# Side-chain choices in a nanobody against ribonuclease HI

Our target was ribonuclease HI from Ferrovum, a member of the enzyme family that cuts the RNA strand of RNA-DNA hybrids. The site was a largely helical surface, bordered by loops and part of a strand, and the binder was a nanobody.

The target sequence: MTQITFPNNRPIDAYTDGSHNPNTGESDWGVVFVVDGIDVGRAGGKLFGNIDPFRAELHALIGAVRLTPPRSIVTFYTDSLFVVTVYGKRYYDQAPELWNEFLNAVGDKVIRLEWIKGHAENEHNLEADLIARKVAGR

The starting nanobody: QLQLVESGGGLVQAGGSMRLSCAASGSISNDLMGWHRQAPGKQRELVAYIMLGNTFYDDSVKGRFTISRDNTKNTVYLQMNSLKVEDTAVYYCARYDVSRDDFAYWGQGTQVTVSS

The predicted pose of the binder on its target:
């Protein structure tokens, strides 16, 4: 886990990805942080337990938001259509315990979630996926 | 198991309109539902989706297509206006599988052919 230094009072872009390998059952998460167009840091980790692709995406949000400073302004970019939609509607029927964990970690931060269409269409999201695989030591 | 059946496709002249229907065998009121299309020789692509009143449209159809849902009929619609030859494809209704975080439940498709 790399310590990340964020420029003071600048909006943060967090490109997150959760990864699940159906052949091995392994799940991981990754994030690339970008401030003013500059990659300021990366993080990720292995996920343990019964972690499906949707839950891996939520863990990526949780891991990423915990690394951001208090009161920061963070836009999360994710390729999970469902995650963005249910966050916007506050419809937390699926995995309410993980949503509660995320919302607690948000605290006094200002958060927006944005959907991006697939890994191949966004360099930072693809890089977050690759980081998740590397950090977990697959 | 949930079954999805598309209907409403056919032949239409460019500039025309067509409405597709997707009947579900069970409740879909809280589901993320989408329309995809696959043109000959191309990969299947997302056209539009709807969940809890939130909608999305691919840039190629924005302003021309409208997705809607009637929860009392367990049916999703795609209203297609100002049709172009490029809209020719097999159109598929799909339901999102939350645990897979992807569309996973597909209908058999309905052919839409737009002639000049």
């Amino acid at each position: 886990m790399t310590q990340i230094t964020f420029p003071n009072n600048r909006p943060i872009d967090a490109y997150t990805d959760g990864s699940h390998n159906p052949n091995t059952g392994e799940s991981d998460w990754g994030v690339v942080f970008v401030v003013d167009g500059i990659d300021v840091g990366r993080a990720g980790g292995k996920l343990f337990g019964n972690i499906d692709p949707f839950r891996a995406e939520l863990h990526a949000l949780i891991g990423a938001v915990r690394l951001t400073p208090p009161r920061s302004i963070v836009t999360f970019y994710t390729d999970s259509l469902f995650v963005v939609t249910v966050y916007g509607k506050r419809y937390y029927d699926q995995a309410p315990e993980l949503w509660n964990e995320f919302l607690n970690a948000v605290g006094d931060k200002v958060i927006r979630l944005e959907w991006i269409k697939g890994h191949a269409e966004n360099e930072h999201n693809l890089e977050a996926d690759l980081i998740a695989r590397k950090v977990a030591g697959r | 198991q949930l079954q999805l059946v598309e209907s409403g496709g056919g032949l239409v002249q460019a500039g025309g309109s067509m409405r597709l229907s997707c009947a579900a065998s069970g409740s879909i009121s809280n589901d993320l539902m989408g329309w995809h299309r696959q043109a000959p020789g191309k990969q299947r692509e997302l056209v539009a989706y709807i969940m809890l009143g939130n909608t999305f449209y691919d840039d190629s159809v924005k302003g021309r297509f409208t997705i809607s849902r009637d929860n009392t009929k367990n049916t999703v619609y795609l209203q297609m206006n100002s049709l172009k030859v490029e809209d020719t494809a097999v159109y598929y209704c799909a339901r999102y599988d939350v645990s897979r975080d992807d569309f996973a439940y597909w209908g058999q498709g309905t052919q839409v052919t737009v002639s000049s």

Residue numbers run sequentially along each chain and do not follow an antibody scheme. The structures and binding outcomes were all computed, with no measurements behind them.

Let's get our bearings. The target offered nonpolar surface at P53, F54, L81, F82, V86, Y91 and W115, mixed with polar groups such as S80 and T85 and the charges of D52, E57, K89 and K117. The starting nanobody met it with all three binding loops. CDR1 lay against target L81 and F82, CDR2 reached from there to K89, Y91, W115 and K117, and CDR3 extended to the target's D52, P53 and F54.

A script chose the mutations, and each candidate was built on, and compared with, the best design up to that point, which we'll call the current lead.

## D101->N

Once D101->N was introduced, the nanobody became a weaker predicted binder, and the starting design remained the lead.

Binder D101, in CDR3, had rested against target P53 and F54 and hydrogen-bonded to S80. It also sat near the target's negatively charged E57, so you might have expected a neutral residue of similar shape to help. Yet the model could not place the asparagine variant reliably. Perhaps the carboxylate's hydrogen bond was worth more than the repulsion cost.

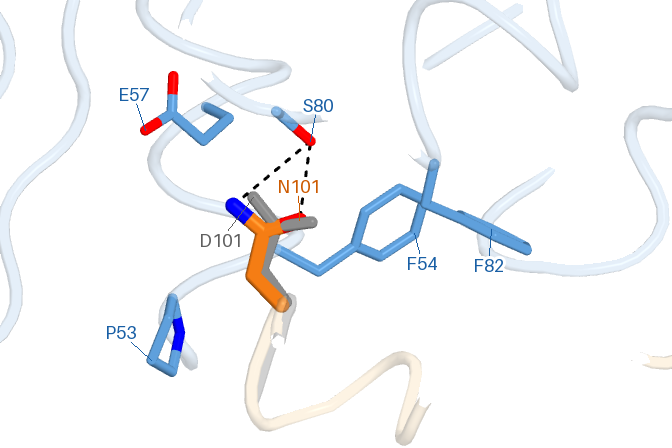
D101->N beside target P53, F54, E57 and S80, with the old side chain in gray, the new one in orange and target residues in blue. Here and below, any dashes link polar atoms that lie close in one sampled model; the description keeps to bonds found in a majority of the models.

## L32->M/Y96->F

The L32->M/Y96->F variant's affinity was estimated to be higher than that of the current lead, and both mutations were carried forward.

In CDR1, methionine kept leucine's contacts with target L81 and F82 and also reached T85. In CDR3, phenylalanine stayed on target F82 but gave up L81, and binder F103 slipped off L81 too. Methionine's longer reach may have helped, or the removal of a hydroxyl from a greasy patch, but we can't credit either alone.

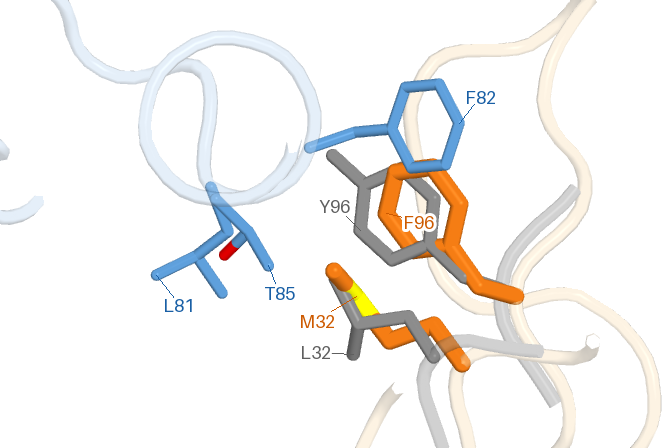
L32->M/Y96->F with target L81, F82 and T85.

## L52->M/F96->W

Predicted binding strength for the L52->M/F96->W variant seemed about level with the current lead, so neither mutation was kept.

In CDR2, M52 still lay against target Y91 but lacked the backbone hydrogen bond that L52 had made to target K89. The bulkier W96 in CDR3 touched target L81 as well as F82. A loss and a gain may have cancelled, or neither may have mattered much.

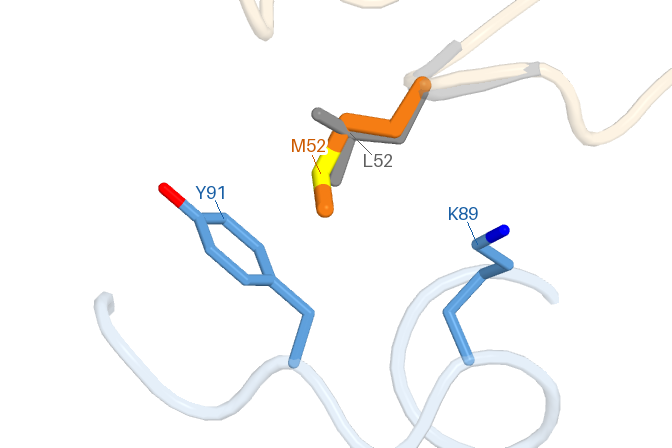
L52->M with target K89 and Y91.

## F96->M

With F96->M in place, the nanobody became a tighter binder in the prediction, and this candidate took over as lead.

Like the ring it replaced, methionine leaned on target F82. The contacts changed farther along CDR3, where binder S99 gained a backbone-to-backbone hydrogen bond with target F54, and binder D101 stopped packing against target S80 while keeping its hydrogen bond there. One reading is that a flexible side chain let the loop settle better than the aromatic rings had.

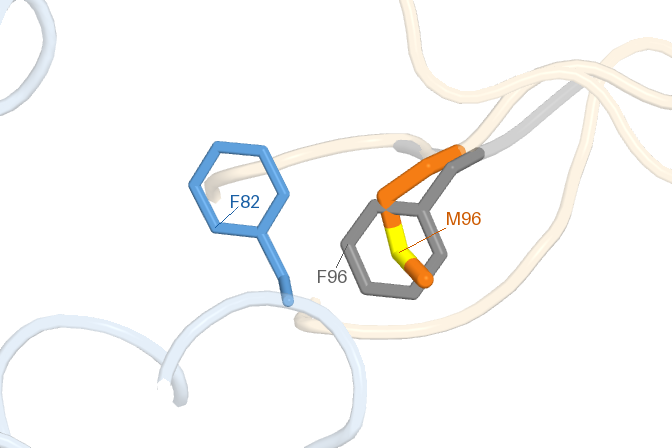
F96->M next to target F82.

## N54->W

Affinity for the N54->W variant was estimated to exceed that of the current lead, and the tryptophan was carried forward.

In the preceding lead, this CDR2 asparagine had only grazed target T85 and K89. Tryptophan lay against target K89 and Y91. Remember that lysine has a long hydrocarbon stem beneath its charge. That stem and a tyrosine ring make good partners for a broad indole, which probably explains the gain, even though binder L52 lost its backbone hydrogen bond to K89.

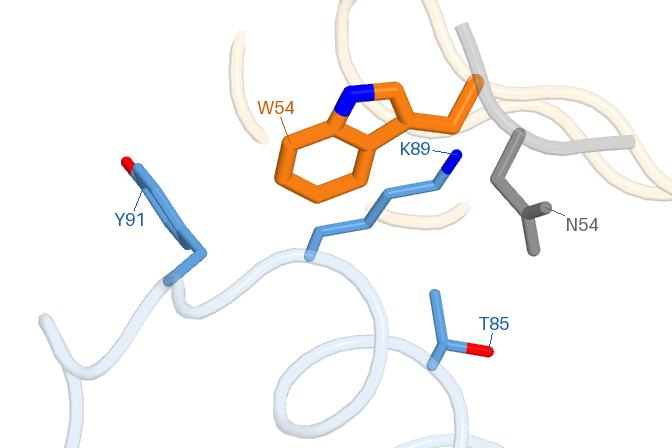
N54->W among target T85, K89 and Y91.

## W54->L

Modelled binding strength for the W54->L variant seemed far lower than for the current lead, which kept its tryptophan.

Leucine touched target T85 and K89 but no longer reached Y91. So being hydrophobic was apparently not enough. Of the three residues seen at this position, only tryptophan spanned both the lysine and the tyrosine.

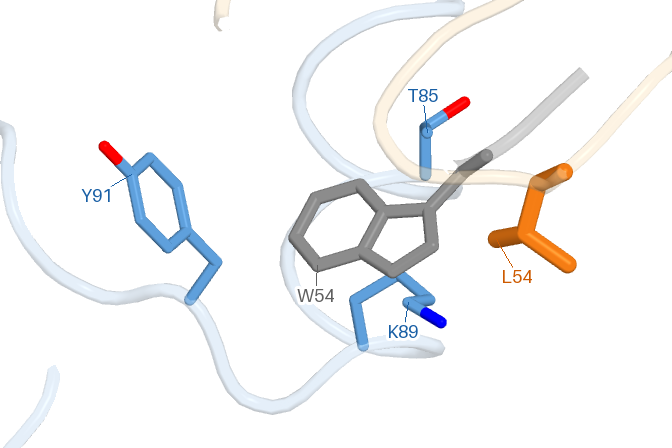
W54->L among target T85, K89 and Y91.

## D101->T

Once D101->T went in, the nanobody was predicted to become a much weaker binder, and the lead stood.

Aspartate had been touching target P53 and F54 and hydrogen-bonding to S80, whereas the threonine variant had no dependable placement. Threonine can form hydrogen bonds too, but it is shorter, uncharged and branched near the backbone, so it may have been unable to meet S80 in the same way.

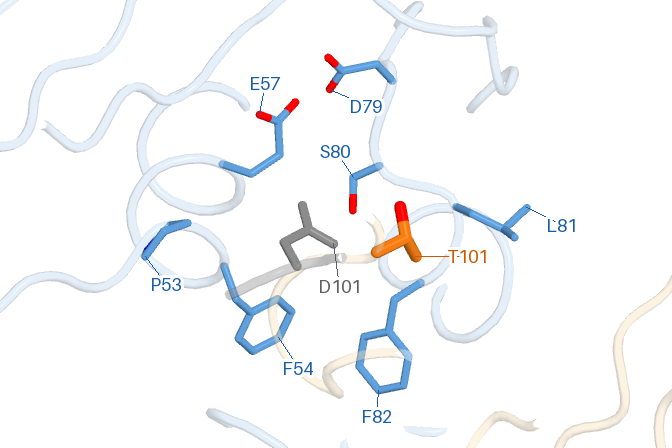
D101->T, overlaid on the earlier design's pose, near target P53, F54, E57 and S80.

## D101->N with M32, W54 and M96

On this newer background, the D101->N variant's affinity was estimated to be lower than that of the current lead, and aspartate stayed.

This time we had a structure to inspect. Binder N101 touched target P53, F54 and S80, kept the hydrogen bond to S80, and removed the like-charge pairing with target E57. Those contacts don't explain the drop. It is possible that a neutral amide simply made a weaker hydrogen bond than the carboxylate.

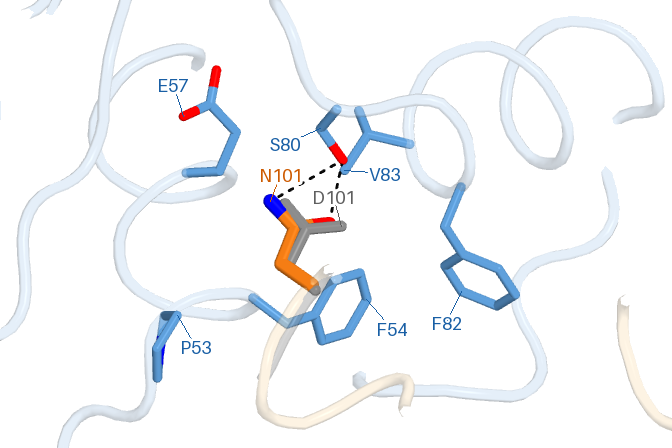
D101->N with target P53, F54, E57 and S80.

## R100->G

Computed binding for the R100->G variant seemed far weaker than for the current lead, so the mutation was dropped.

Binder R100, in CDR3, had merely brushed target P53, yet the glycine variant could not be positioned with any certainty. So slight a contact hardly accounts for that. Glycine gives a backbone much more freedom, and it may have loosened the loop that presented the neighbouring S99 and D101.

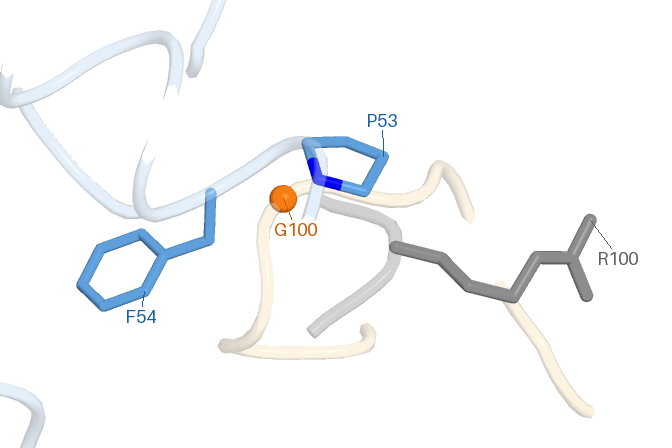
R100->G, overlaid on the earlier design's pose, beside target P53 and F54.

## F56->Y

After F56->Y, the nanobody was predicted to bind about as tightly as before, and the lead retained phenylalanine.

Either ring at this CDR2 position rested on target W115. The shared aromatic surface presumably did the work, with the added hydroxyl making little difference.

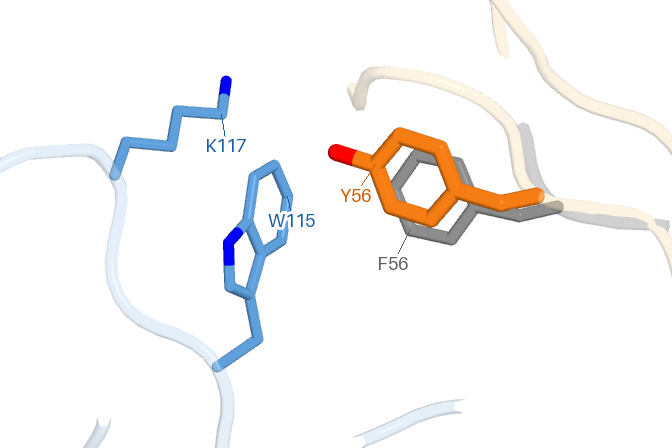
F56->Y with target W115 and K117.

## Y49->E/W54->L

The Y49->E/W54->L variant's estimated affinity fell far below that of the current lead, and the pair was set aside.

In CDR2, Y49 had covered target L81 and T85 and hydrogen-bonded to T85, while binder W54 had covered target K89 and Y91. No reliable complex emerged for the variant. A charged glutamate would seem a poor neighbour for L81, but W54->L was already very costly alone, so we can't say how much the glutamate added.

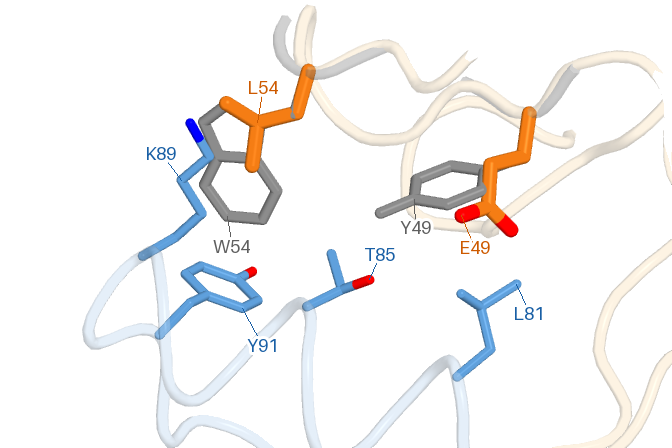
Y49->E/W54->L, overlaid on the earlier design's pose, with target L81, T85, K89 and Y91.

## F103->S

Predicted binding strength for the F103->S variant seemed much lower than for the current lead, which was left unchanged.

In the lead, binder F103, near the end of CDR3, was back in contact with target L81. With serine there, the model found no convincing arrangement. A small polar residue probably couldn't cover that leucine, and the ring may also have been supporting the loop itself.

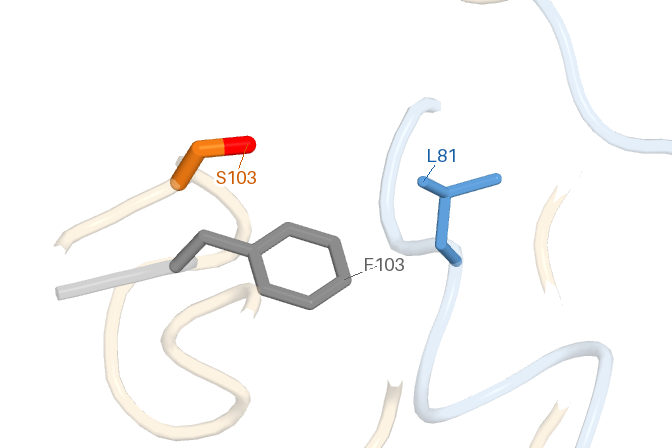
F103->S next to target L81.

## Y49->R/F56->L

Once Y49->R/F56->L was introduced, the nanobody became a far weaker predicted binder, and neither mutation went forward.

This candidate removed the CDR2 tyrosine that met target L81 and T85 along with the phenylalanine that met target W115, and its placement was uncertain. Arginine may have brought charge to a largely nonpolar spot, and leucine lacks a flat face to offer tryptophan. Either or both could have been responsible.

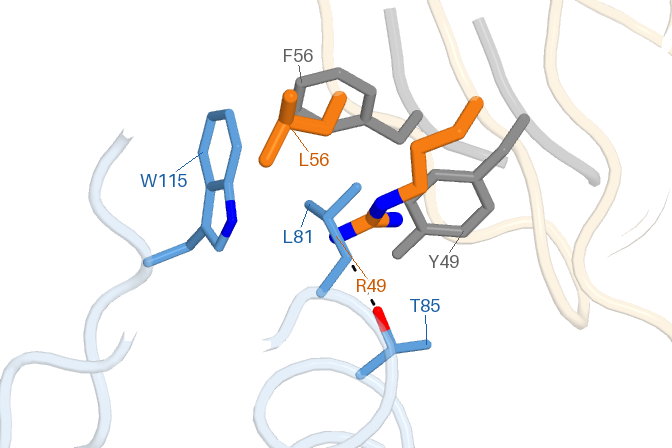
Y49->R/F56->L with target L81, T85 and W115.

## D101->F

The D101->F variant's affinity was estimated to be far lower than the current lead's, so the aspartate was retained.

A ring might look like good company for target P53 and F54, but it could not reproduce aspartate's side-chain hydrogen bond to target S80, and it may have been too bulky. That remains an inference, since the variant gave no trustworthy bound structure.

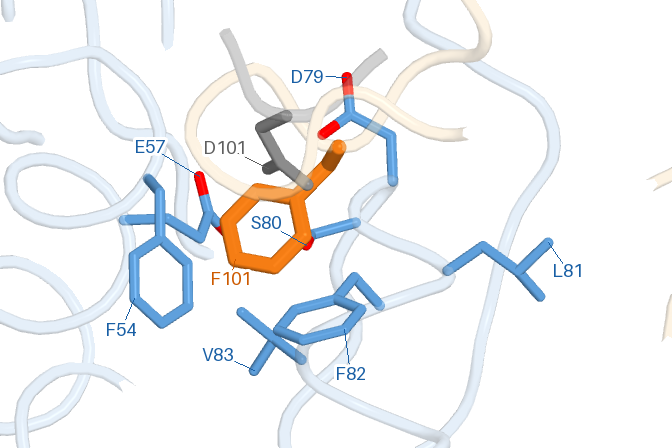
D101->F, overlaid on the earlier design's pose, near target F54, E57, S80 and F82.

## S99->T/R100->T

Modelled binding for the S99->T/R100->T variant seemed far weaker than for the current lead, and the lead held.

Binder S99 had sat against target D52 and hydrogen-bonded through its backbone to target F54. T99 lost that bond and only skimmed D52, P53 and F54. Binder T100, like the arginine before it, hardly met target P53. Binder D101 was also no longer close to target E57, which suggests that the loop had shifted. Adjacent branched residues may have disfavored its shape, though their effects weren't separated.

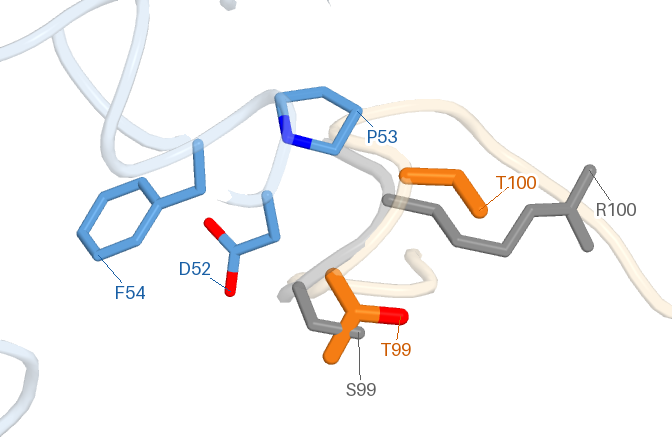
S99->T/R100->T with target D52, P53 and F54.

## The overall lead: L32->M/N54->W/Y96->M

The best design was the one produced by N54->W, which already carried M32 and, by way of phenylalanine, M96. Its predicted binding was far better than that of the starting nanobody, and its interface was modelled with confidence.

Its sequence: QLQLVESGGGLVQAGGSMRLSCAASGSISNDMMGWHRQAPGKQRELVAYIMLGWTFYDDSVKGRFTISRDNTKNTVYLQMNSLKVEDTAVYYCARMDVSRDDFAYWGQGTQVTVSS

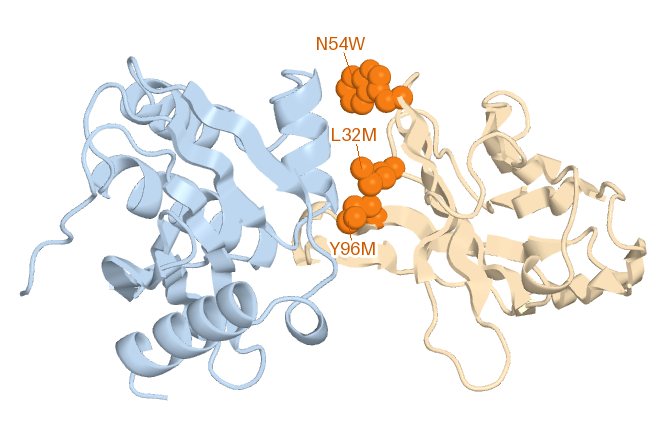
The whole complex, with the target in pale blue, the binder in pale orange and the side chains from L32->M/N54->W/Y96->M as orange spheres.

So what did this target want? Around its L81, F82 and T85, the predictions favored nonpolar cover from binder M32, M51, M96, V98 and F103, with Y49 adding a hydrogen bond to T85. Single mutations supported the flexible methionine at 96 and the ring at 103. Positions 32 and 49 changed only in pairs, and M51 and V98 were never varied.

Along CDR2, the predictions favored aromatic faces, with tryptophan at 54 across target K89 and Y91, and either phenylalanine or tyrosine at 56 against target W115. Binder D58 made a salt bridge to target K117, though its worth went untested.

In CDR3, they favored keeping S99, R100 and D101, the stretch that hydrogen-bonded to the target's F54 backbone and to S80. The changes to avoid were swapping the rings at 54 or 103 for smaller side chains, putting glycine or paired threonines into that stretch, and replacing D101 just because a like charge lay nearby. Every substitute tried for that aspartate was predicted to bind less well.